A binder for this excisionase family DNA binding protein has to reconcile several kinds of chemistry at one site. A helix ending in two serines runs into a loop bearing two glutamates, while a second helix and a strand each present an arginine. Leucines and other nonpolar side chains lie among these groups. Covering the nonpolar surface is generally favorable, but any polar group that loses its water in the process needs a new partner.

Target sequence: MTASTDYATDDRSPQHQPHDGSSRQVSTTEEVAATPLLLLTVEQAAKRLGIGRTTCYALVSSGEIESVPVGRLRRIPAECISEYVNRLRAAARTTNQAA

The starting binder is a 126-residue nanobody: QVQLVESGGGLVQAGGSLRLSCAASGLDVSKAAMAWFRRAPGKEREFVAAIGMIFGVPYYADSVKGRFTISRDHAKNTVSLQMNSLRPEDTAVYYCAARTEPARYFLKYEEYYDYWGQGTRVTVSA

Computed backbone of the complex, before any changes:
Amino acid sequence: MTASTDYATDDRSPQHQPHDGSSRQVSTTEEVAATPLLLLTVEQAAKRLGIGRTTCYALVSSGEIESVPVGRLRRIPAECISEYVNRLRAAARTTNQAA
Amino acid sequence: QVQLVESGGGLVQAGGSLRLSCAASGLDVSKAAMAWFRRAPGKEREFVAAIGMIFGVPYYADSVKGRFTISRDHAKNTVSLQMNSLRPEDTAVYYCAARTEPARYFLKYEEYYDYWGQGTRVTVSA
Repeated sequence: MTASTDYATDDRSPQHQPHDGSSRQVSTTEEVAATPLLLLTVEQAAKRLGIGRTTCYALVSSGEIESVPVGRLRRIPAECISEYVNRLRAAARTTNQAA
Repeated sequence: QVQLVESGGGLVQAGGSLRLSCAASGLDVSKAAMAWFRRAPGKEREFVAAIGMIFGVPYYADSVKGRFTISRDHAKNTVSLQMNSLRPEDTAVYYCAARTEPARYFLKYEEYYDYWGQGTRVTVSA
């Protein structure tokens, strides 16, 4: 398993790598956007969504945000983040019945 | 004992509207994930719509977006599916489903839901 050094401190599944202090100077020589991760941890997904980790964990564990197993780990596909945002946008445009 | 009982099915012409209702007992619809699935003749059961348990954010299958609306009524402890602009391909038996505990499945999959109604038939004529 090869992880980008840019994410070493945010990986909540450390059983695969006790990683390295990353060297930012070494890894970034051009403005090609770093290839975005396709599978995110809860912490990474929370940052992408701009919400707290605990809230994001609740959404993932409740099945409101799609996740997939990777061995014993669970990860959130990046496209599922966008899909969730689209659902929020749609709900905001329509007045739903009071719950 | 959790029970889910669907109602409101029937025969309707294409372009028409129909409202399905699912009465729940033994659970609180405001604290559960609630969903509708449907089974057309000769096909597998497929996801239609759901409301999540955390924030009540709705989720719809692409085939029904903009035409169907899922909602909850806390006072009656029901979940409803308002179906507008109906098409013959919406003909199916519609099932209500519920989940009361967190799960690691996504809410569009049948495996996510523990409780199921017996279904109500909707027929859309051309």

All structures and binding outcomes here are computed predictions, and none comes from an assay. Residues are numbered sequentially along each chain, not by an antibody scheme. The nanobody meets the site with its CDR2 and CDR3 loops, and each trial is compared with the baseline, the best design up to that point.

## Trial 1: Tyr59His

The Tyr59His mutation seems to hurt predicted binding. In the baseline, this CDR2 tyrosine lies against Glu83 and Arg87 on the target's second helix. Histidine offers a smaller, more polar ring that may cover those long side chains less well, although the variant cannot be placed reliably enough to tell. Tyr59 stays.

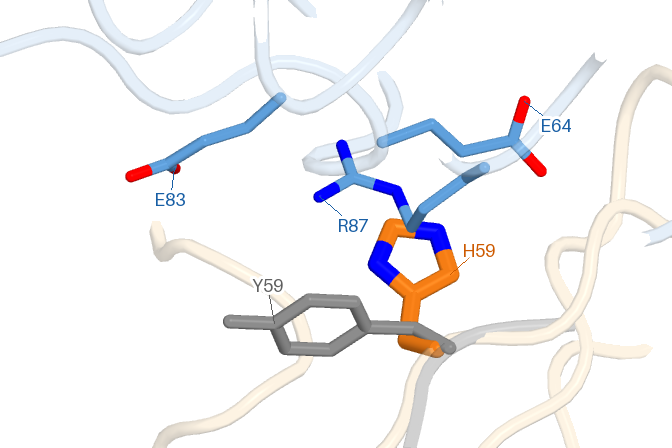
Tyr59His, with the old side chain in gray, the new one in orange, and target residues Glu64, Glu83 and Arg87 in blue. Throughout, dashed lines are the polar contacts of just the one model drawn; the text counts only contacts that most of the models share.

## Trial 2: Tyr105Val and Tyr109Trp

The variant carrying Tyr105Val and Tyr109Trp shows a large loss in predicted affinity. In the baseline's CDR3, Tyr105 only grazes target Gly63, whereas Tyr109 hydrogen-bonds to target Glu66. Tryptophan is bulkier and lacks the hydroxyl, so it may forfeit that bond. With two mutations and no dependable model of the complex, however, neither can be singled out, and both are dropped.

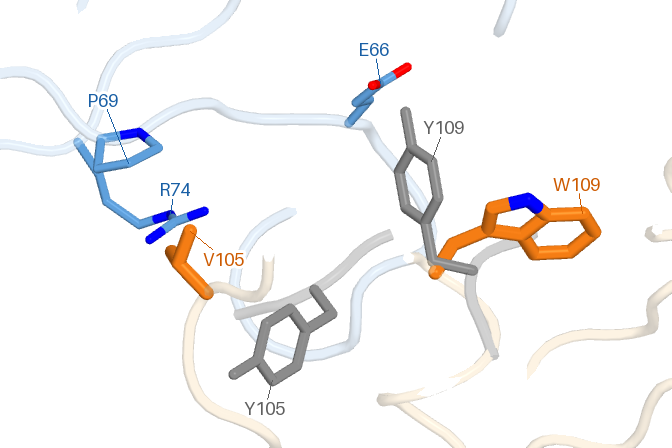
Tyr105Val and Tyr109Trp, overlaid on the baseline pose, with target Glu66, Pro69 and Arg74.

## Trial 3: Phe55Ile

Judged against the baseline, the Phe55Ile variant's modelled hold is neither firmer nor looser. The CDR2 phenylalanine rests on target Thr55 and Leu59, and the smaller isoleucine reaches only Leu59. Binder residues 55 and 56 gain backbone hydrogen bonds to target Glu64, while binder Ile54 stops packing against it. The gains and losses plausibly cancel, and the baseline is unchanged.

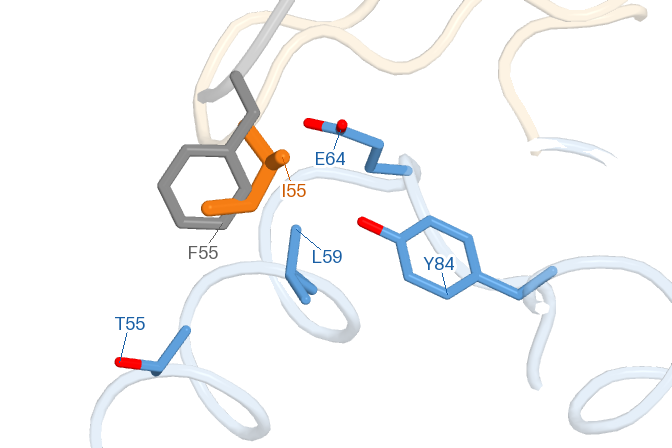
Phe55Ile with target Thr55, Leu59, Glu64 and Tyr84.

## Trial 4: Tyr112His

Introduce Tyr112His and the result is an improvement in predicted binding. The CDR3 tyrosine leans on target Ser62 and hydrogen-bonds to its backbone. Histidine merely brushes Ser62 and Gly63, and binder Leu107 also loses its packing against Gly63. These thinner contacts do not explain the gain. His112 enters the baseline.

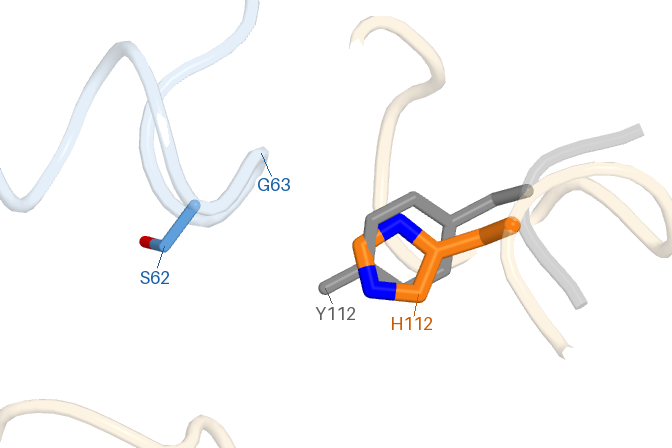
Tyr112His with target Ser62 and Gly63.

## Trial 5: Ile54Leu and Tyr59Pro

With Ile54Leu and Tyr59Pro, affinity is estimated to be far below that of the baseline. Binder Ile54 nestles among target Ala58, Leu59, Ser62 and Glu64, with a backbone hydrogen bond to the last. Leucine moves the side chain's branch point, while proline removes the ring that covers target Glu83 and Arg87 and constrains the backbone. Either could disturb CDR2, but no trustworthy pose emerges, and neither is kept.

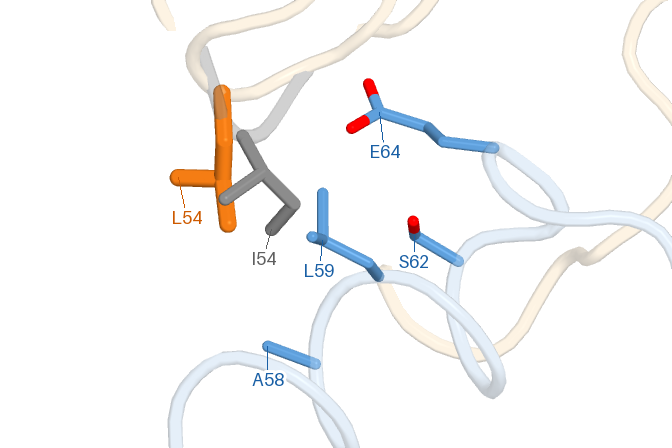
Ile54Leu, overlaid on the baseline pose, with target Ala58, Leu59, Ser62 and Glu64.

## Trial 6: Ala103Thr

The Ala103Thr mutation appears to help computed binding. This CDR3 alanine makes a main-chain hydrogen bond with the backbone of target Ser61. Threonine keeps it and also pairs with the backbone of target Gly63. On either side, binder Pro102 settles against target Ser62 and binder Arg104 bonds backbone to backbone with Ser61. Because the new bonds belong to the main chain, the branched side chain probably acts indirectly, favoring a loop shape that fits the end of the target helix. Thr103 is carried forward.

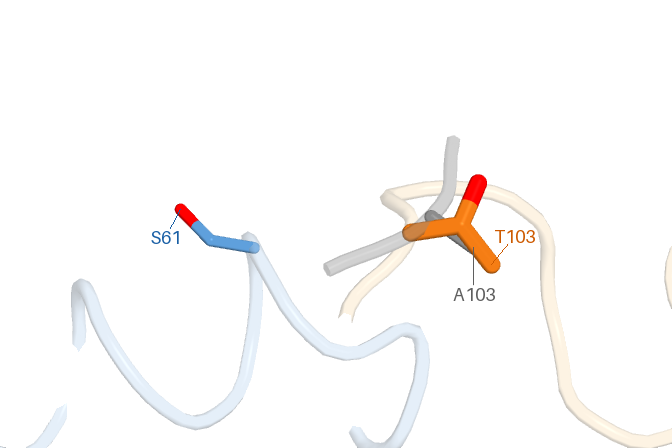
Ala103Thr with target Ser61.

## Trial 7: Leu107Thr

Modelled against the target, the Leu107Thr variant loses affinity. Both residues at this CDR3 position bond to the backbone of target Gly63, but the shorter, polar threonine gives up leucine's packing on target Glu64. CDR2 also adjusts around that glutamate: residues 55 to 57 gain backbone hydrogen bonds to it, Met53 loses its own, and Ile54 no longer packs there. The new bonds apparently do not make up for the lost nonpolar bulk, and Leu107 remains.

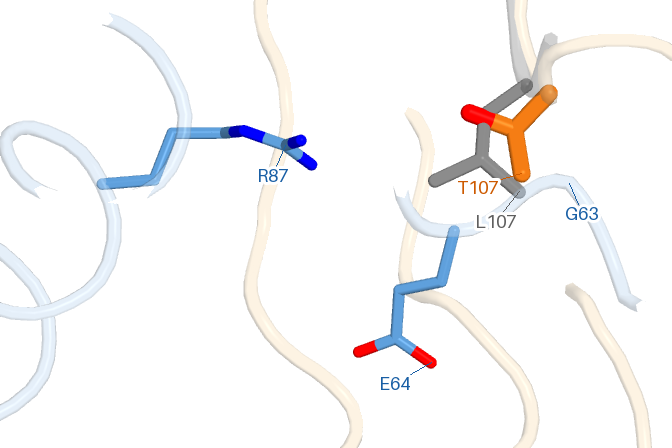
Leu107Thr with target Gly63, Glu64 and Arg87.

## Trial 8: Met53Val

Compared with the baseline, the Met53Val variant is predicted to hold the target about as firmly. Valine preserves this CDR2 position's backbone hydrogen bond to target Glu64. It lacks methionine's contact with target Ser62, and binder Pro102 loses its contact there too. This suggests that the long side chain contributes little, since a shorter residue can supply the same backbone bond. The baseline keeps Met53.

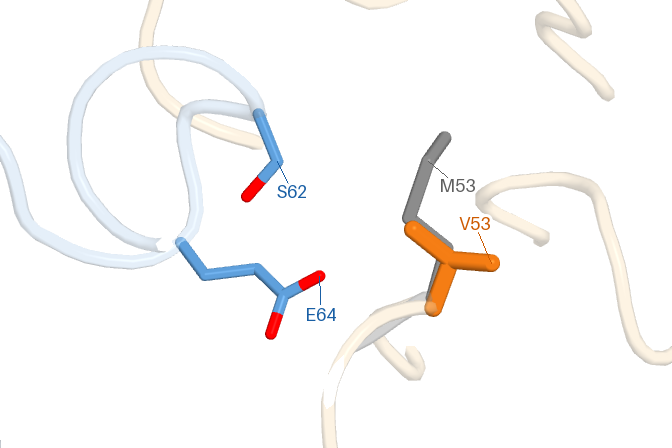
Met53Val with target Ser62 and Glu64.

## Trial 9: Pro102Tyr

Introducing Pro102Tyr brings a steep decline in predicted binding. The CDR3 proline touches target Ser62, and tyrosine extends that contact to Ser61. Binder Phe55 gains a backbone hydrogen bond to target Glu64 and binder Tyr105 meets target Arg74, but Thr103 loses its main-chain bond with target Gly63. Proline's ring restricts the backbone, and that restraint may be worth more than the added contacts. Pro102 is retained.

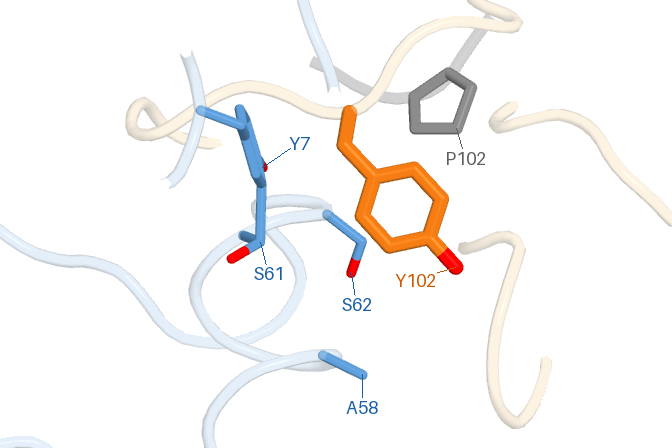
Pro102Tyr with target Tyr7, Ala58, Ser61 and Ser62.

## Trial 10: Thr103Pro

The Thr103Pro variant's affinity is estimated to be much lower than the baseline's. Threonine's backbone bonds with target Ser61 and Gly63 give way to glancing contact. Binder Pro102 leaves target Ser62 and binder Arg104 loses its bond with Ser61, although Leu107 regains packing on Gly63. Proline has no amide hydrogen to donate and few accessible backbone angles, which probably makes it unsuited to a position that binds through its main chain. Thr103 stays.

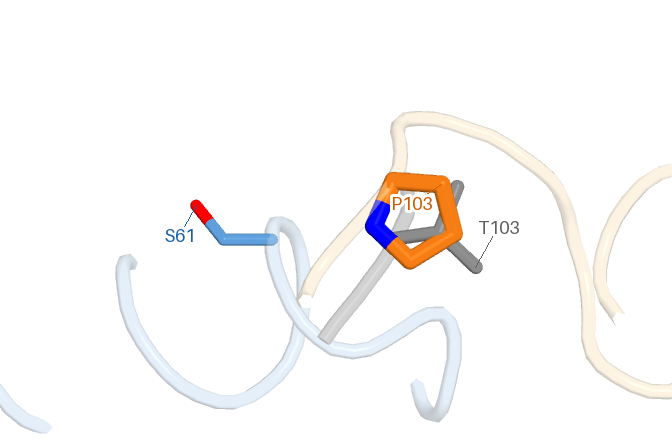
Thr103Pro with target Ser61.

## Trial 11: Pro102Ala

The Pro102Ala mutation seems to hurt predicted binding severely. Proline sits against target Ser62, while the alanine variant yields no reliable bound structure. Since a small replacement and a large one both fare badly, crowding alone is an unlikely explanation. The simpler inference is that CDR3 depends on proline's rigidity here, and the baseline keeps it.

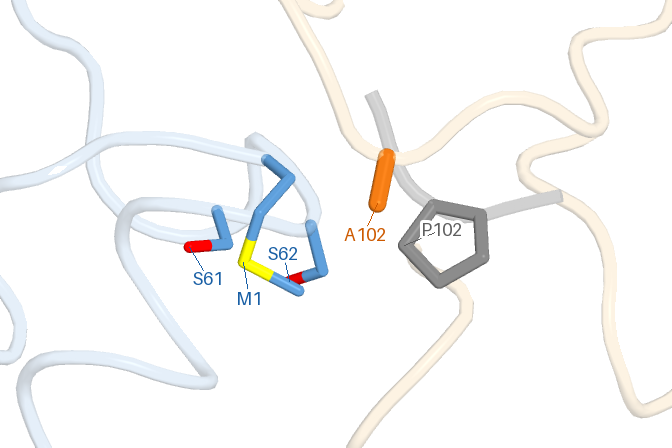
Pro102Ala with target Met1, Ser61 and Ser62.

## Trial 12: Leu107Glu

Assessed against the target, Leu107Glu gives a large loss in computed affinity. Glutamate keeps leucine's backbone bond with target Gly63 and its packing on Glu64, and adds a salt bridge to target Arg87. Binder Val57 also gains a backbone bond to Arg87. However, Pro102 shifts from target Ser62 to Ser61, and Thr103 loses its bond with Gly63. A salt bridge may not repay the cost of partly burying a carboxylate beside another glutamate. The mutation is discarded.

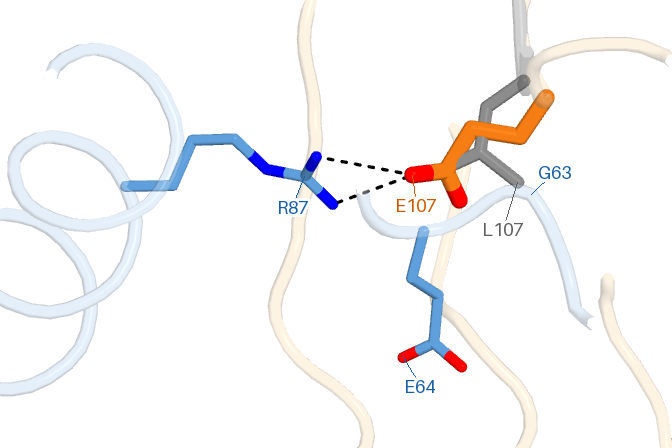
Leu107Glu with target Gly63, Glu64 and Arg87.

## Trial 13: Phe55Arg and Arg104Lys

With Phe55Arg and Arg104Lys, the modelled hold on the target is looser than the baseline's. Binder Arg55 keeps contact with target Leu59 but not Thr55 and, along with Gly56, gains a backbone bond to target Glu64. In CDR3, Arg104 presses against target Arg74 despite their like charges. Lysine withdraws from that contact while keeping the backbone bond with target Ser61, and Leu107 picks up packing on target Gly63. A charge beside Leu59 or the lost Arg74 contact could be responsible, but the trial cannot separate them. Neither mutation is adopted.

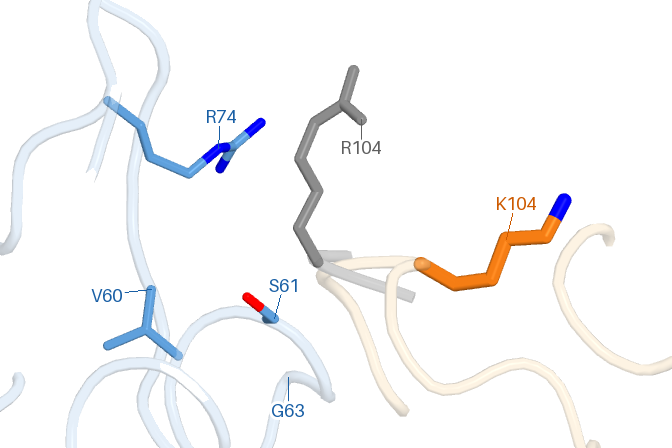
Arg104Lys with target Val60, Ser61, Gly63 and Arg74.

## Trial 14: Phe55Ile and Arg104Ser

Combine Phe55Ile with Arg104Ser and predicted binding improves. Serine retains the backbone bond with target Ser61, fits against Ser61 and Arg74, and hydrogen-bonds to Arg74, replacing a like charge with a neutral partner. Ile55 again touches target Leu59 but not Thr55. Binder residues 55 to 57 gain backbone bonds to target Glu64, and Val57 another to target Arg87, while Ile54 loses its packing on Glu64.

Phe55Ile alone makes little difference in trial 3, which points toward the serine. That comparison uses an earlier baseline, however, so a joint effect remains possible. Both mutations join the baseline.

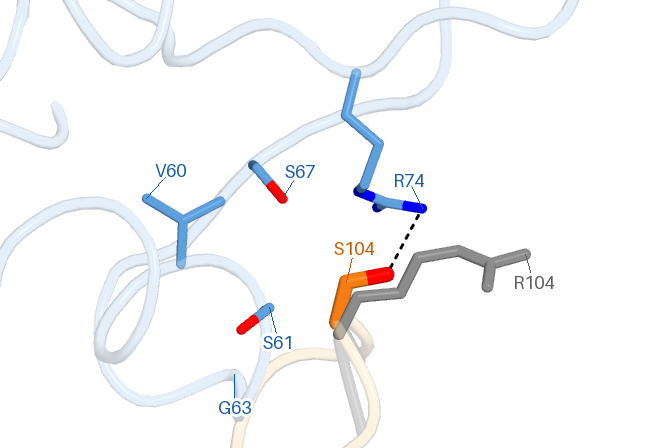
Arg104Ser with target Val60, Ser61, Gly63, Ser67 and Arg74.

## Trial 15: Pro58Gln

The estimated affinity of the Pro58Gln variant falls far short of the baseline's. This CDR2 proline takes part in a backbone hydrogen bond to target Arg87 and lies between Val57 and Tyr59, which both contact the same helix. Flexible glutamine may leave those neighbors less well aligned, though the variant's placement is too uncertain to confirm this. Pro58 remains.

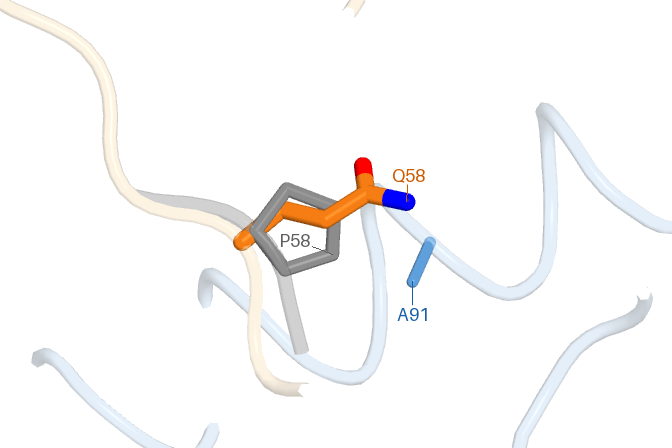
Pro58Gln, overlaid on the baseline pose, with target Ala91.

## Trial 16: Tyr59Val

The Tyr59Val mutation appears to weaken predicted binding. Tyrosine spans target Glu83 and Arg87, whereas valine reaches only Arg87. Binder Ile54 and Phe106 gain packing on target Glu64 and Arg87 respectively, but Val57 and Pro58 lose backbone bonds to those same residues, and Met53 leaves target Ser62. Together with the histidine result, this suggests that the position needs tyrosine's reach and broad ring. The baseline stands.

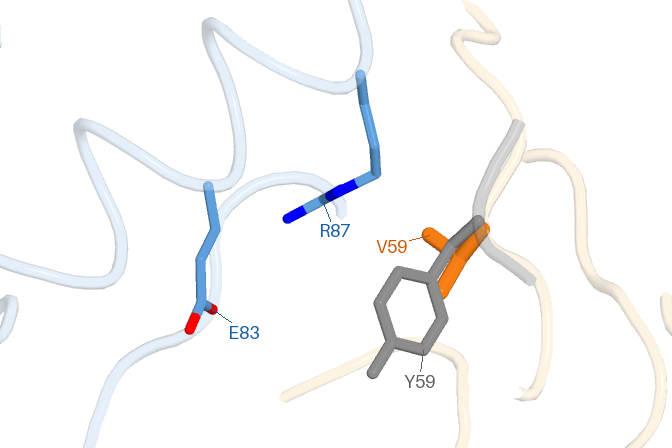
Tyr59Val with target Glu83 and Arg87.

## Trial 17: Leu107Ile

Set beside the baseline, the Leu107Ile variant's computed hold is about the same. Leucine here lies against target Gly63 and Glu64, and isoleucine trades that packing for a backbone bond with Gly63 as binder Phe106 comes to rest on Glu64. Binder Val57 and Pro58 lose their bonds to target Arg87, as does Arg99 to the backbone of target Ser62. Given the threonine and glutamate results, nonpolar bulk seems to matter more than any particular contact. Leu107 is kept.

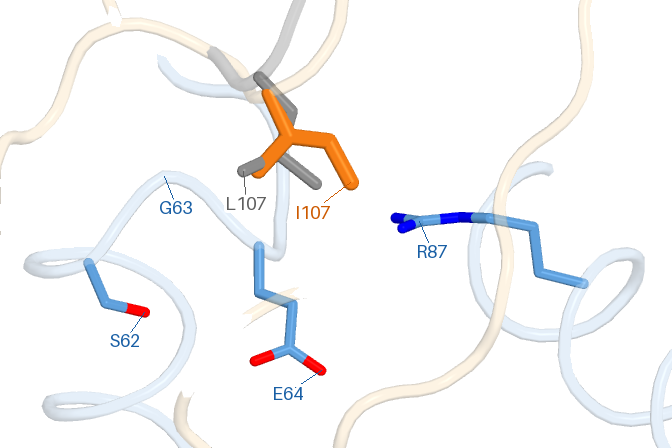
Leu107Ile with target Ser62, Gly63, Glu64 and Arg87.

## Trial 18: Tyr105Arg

Introducing Tyr105Arg yields an improvement in predicted binding. Both residues at this CDR3 position only skim target Gly63. No contact is gained, and the hydrogen bonds from binder Val57 and Pro58 to target Arg87, and from Arg99 to target Ser62, disappear. The contacts therefore leave the result unexplained, though longer-range attraction to the target's acidic loop is conceivable. Arg105 is adopted.

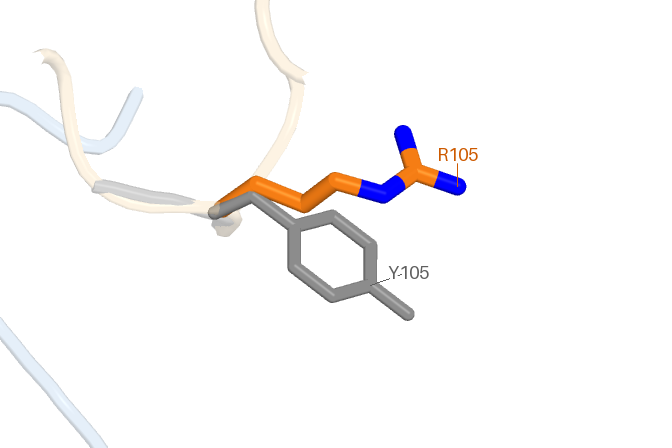
Tyr105Arg, with no target residue near enough to be drawn.

## What the target asks of a binder

The best design overall carries Phe55Ile, Ala103Thr, Arg104Ser, Tyr105Arg and Tyr112His. It is predicted to bind far better than the starting nanobody, and its interface is modelled with confidence.

Final sequence: QVQLVESGGGLVQAGGSLRLSCAASGLDVSKAAMAWFRRAPGKEREFVAAIGMIIGVPYYADSVKGRFTISRDHAKNTVSLQMNSLRPEDTAVYYCAARTEPTSRFLKYEEHYDYWGQGTRVTVSA

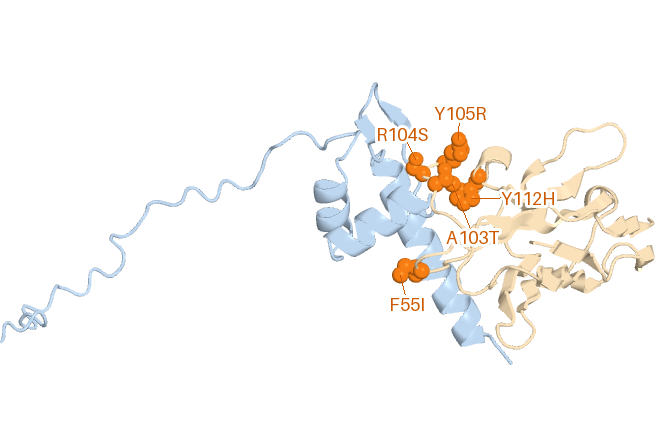
The final complex, with the target in pale blue, the binder in pale orange, and side chains that differ from the start as orange spheres.

The predictions favor a binder that meets the target's polar groups largely with its backbone and lays nonpolar side chains around them. In CDR2, residues 54 to 57 make backbone hydrogen bonds to target Glu64. Ile54 and Ile55 cover target Leu59, Val57 lies against target Tyr84, Arg87 and Leu88, and Tyr59 spans target Glu83 and Arg87. Position 59 does best with tyrosine, whereas position 53 accepts methionine or valine and position 55 phenylalanine or isoleucine.

In CDR3, the favored arrangement is proline at 102, threonine at 103 and a small, neutral hydrogen-bonding residue at 104, which together fit target Ser61 to Gly63 and Arg74. Phe106 covers target Ile65 and Glu66, and position 107 prefers leucine or isoleucine. Arginine at 105 and histidine at 112 are also favored, although they scarcely meet the target.

The predictions argue against replacing the binder's prolines at 58 and 102, adding one at 103, shrinking Tyr59, or placing a small polar or acidic side chain at 107. At this site, extra contacts seem to be worth little if they come at the expense of the loop shapes that present the backbone to the target.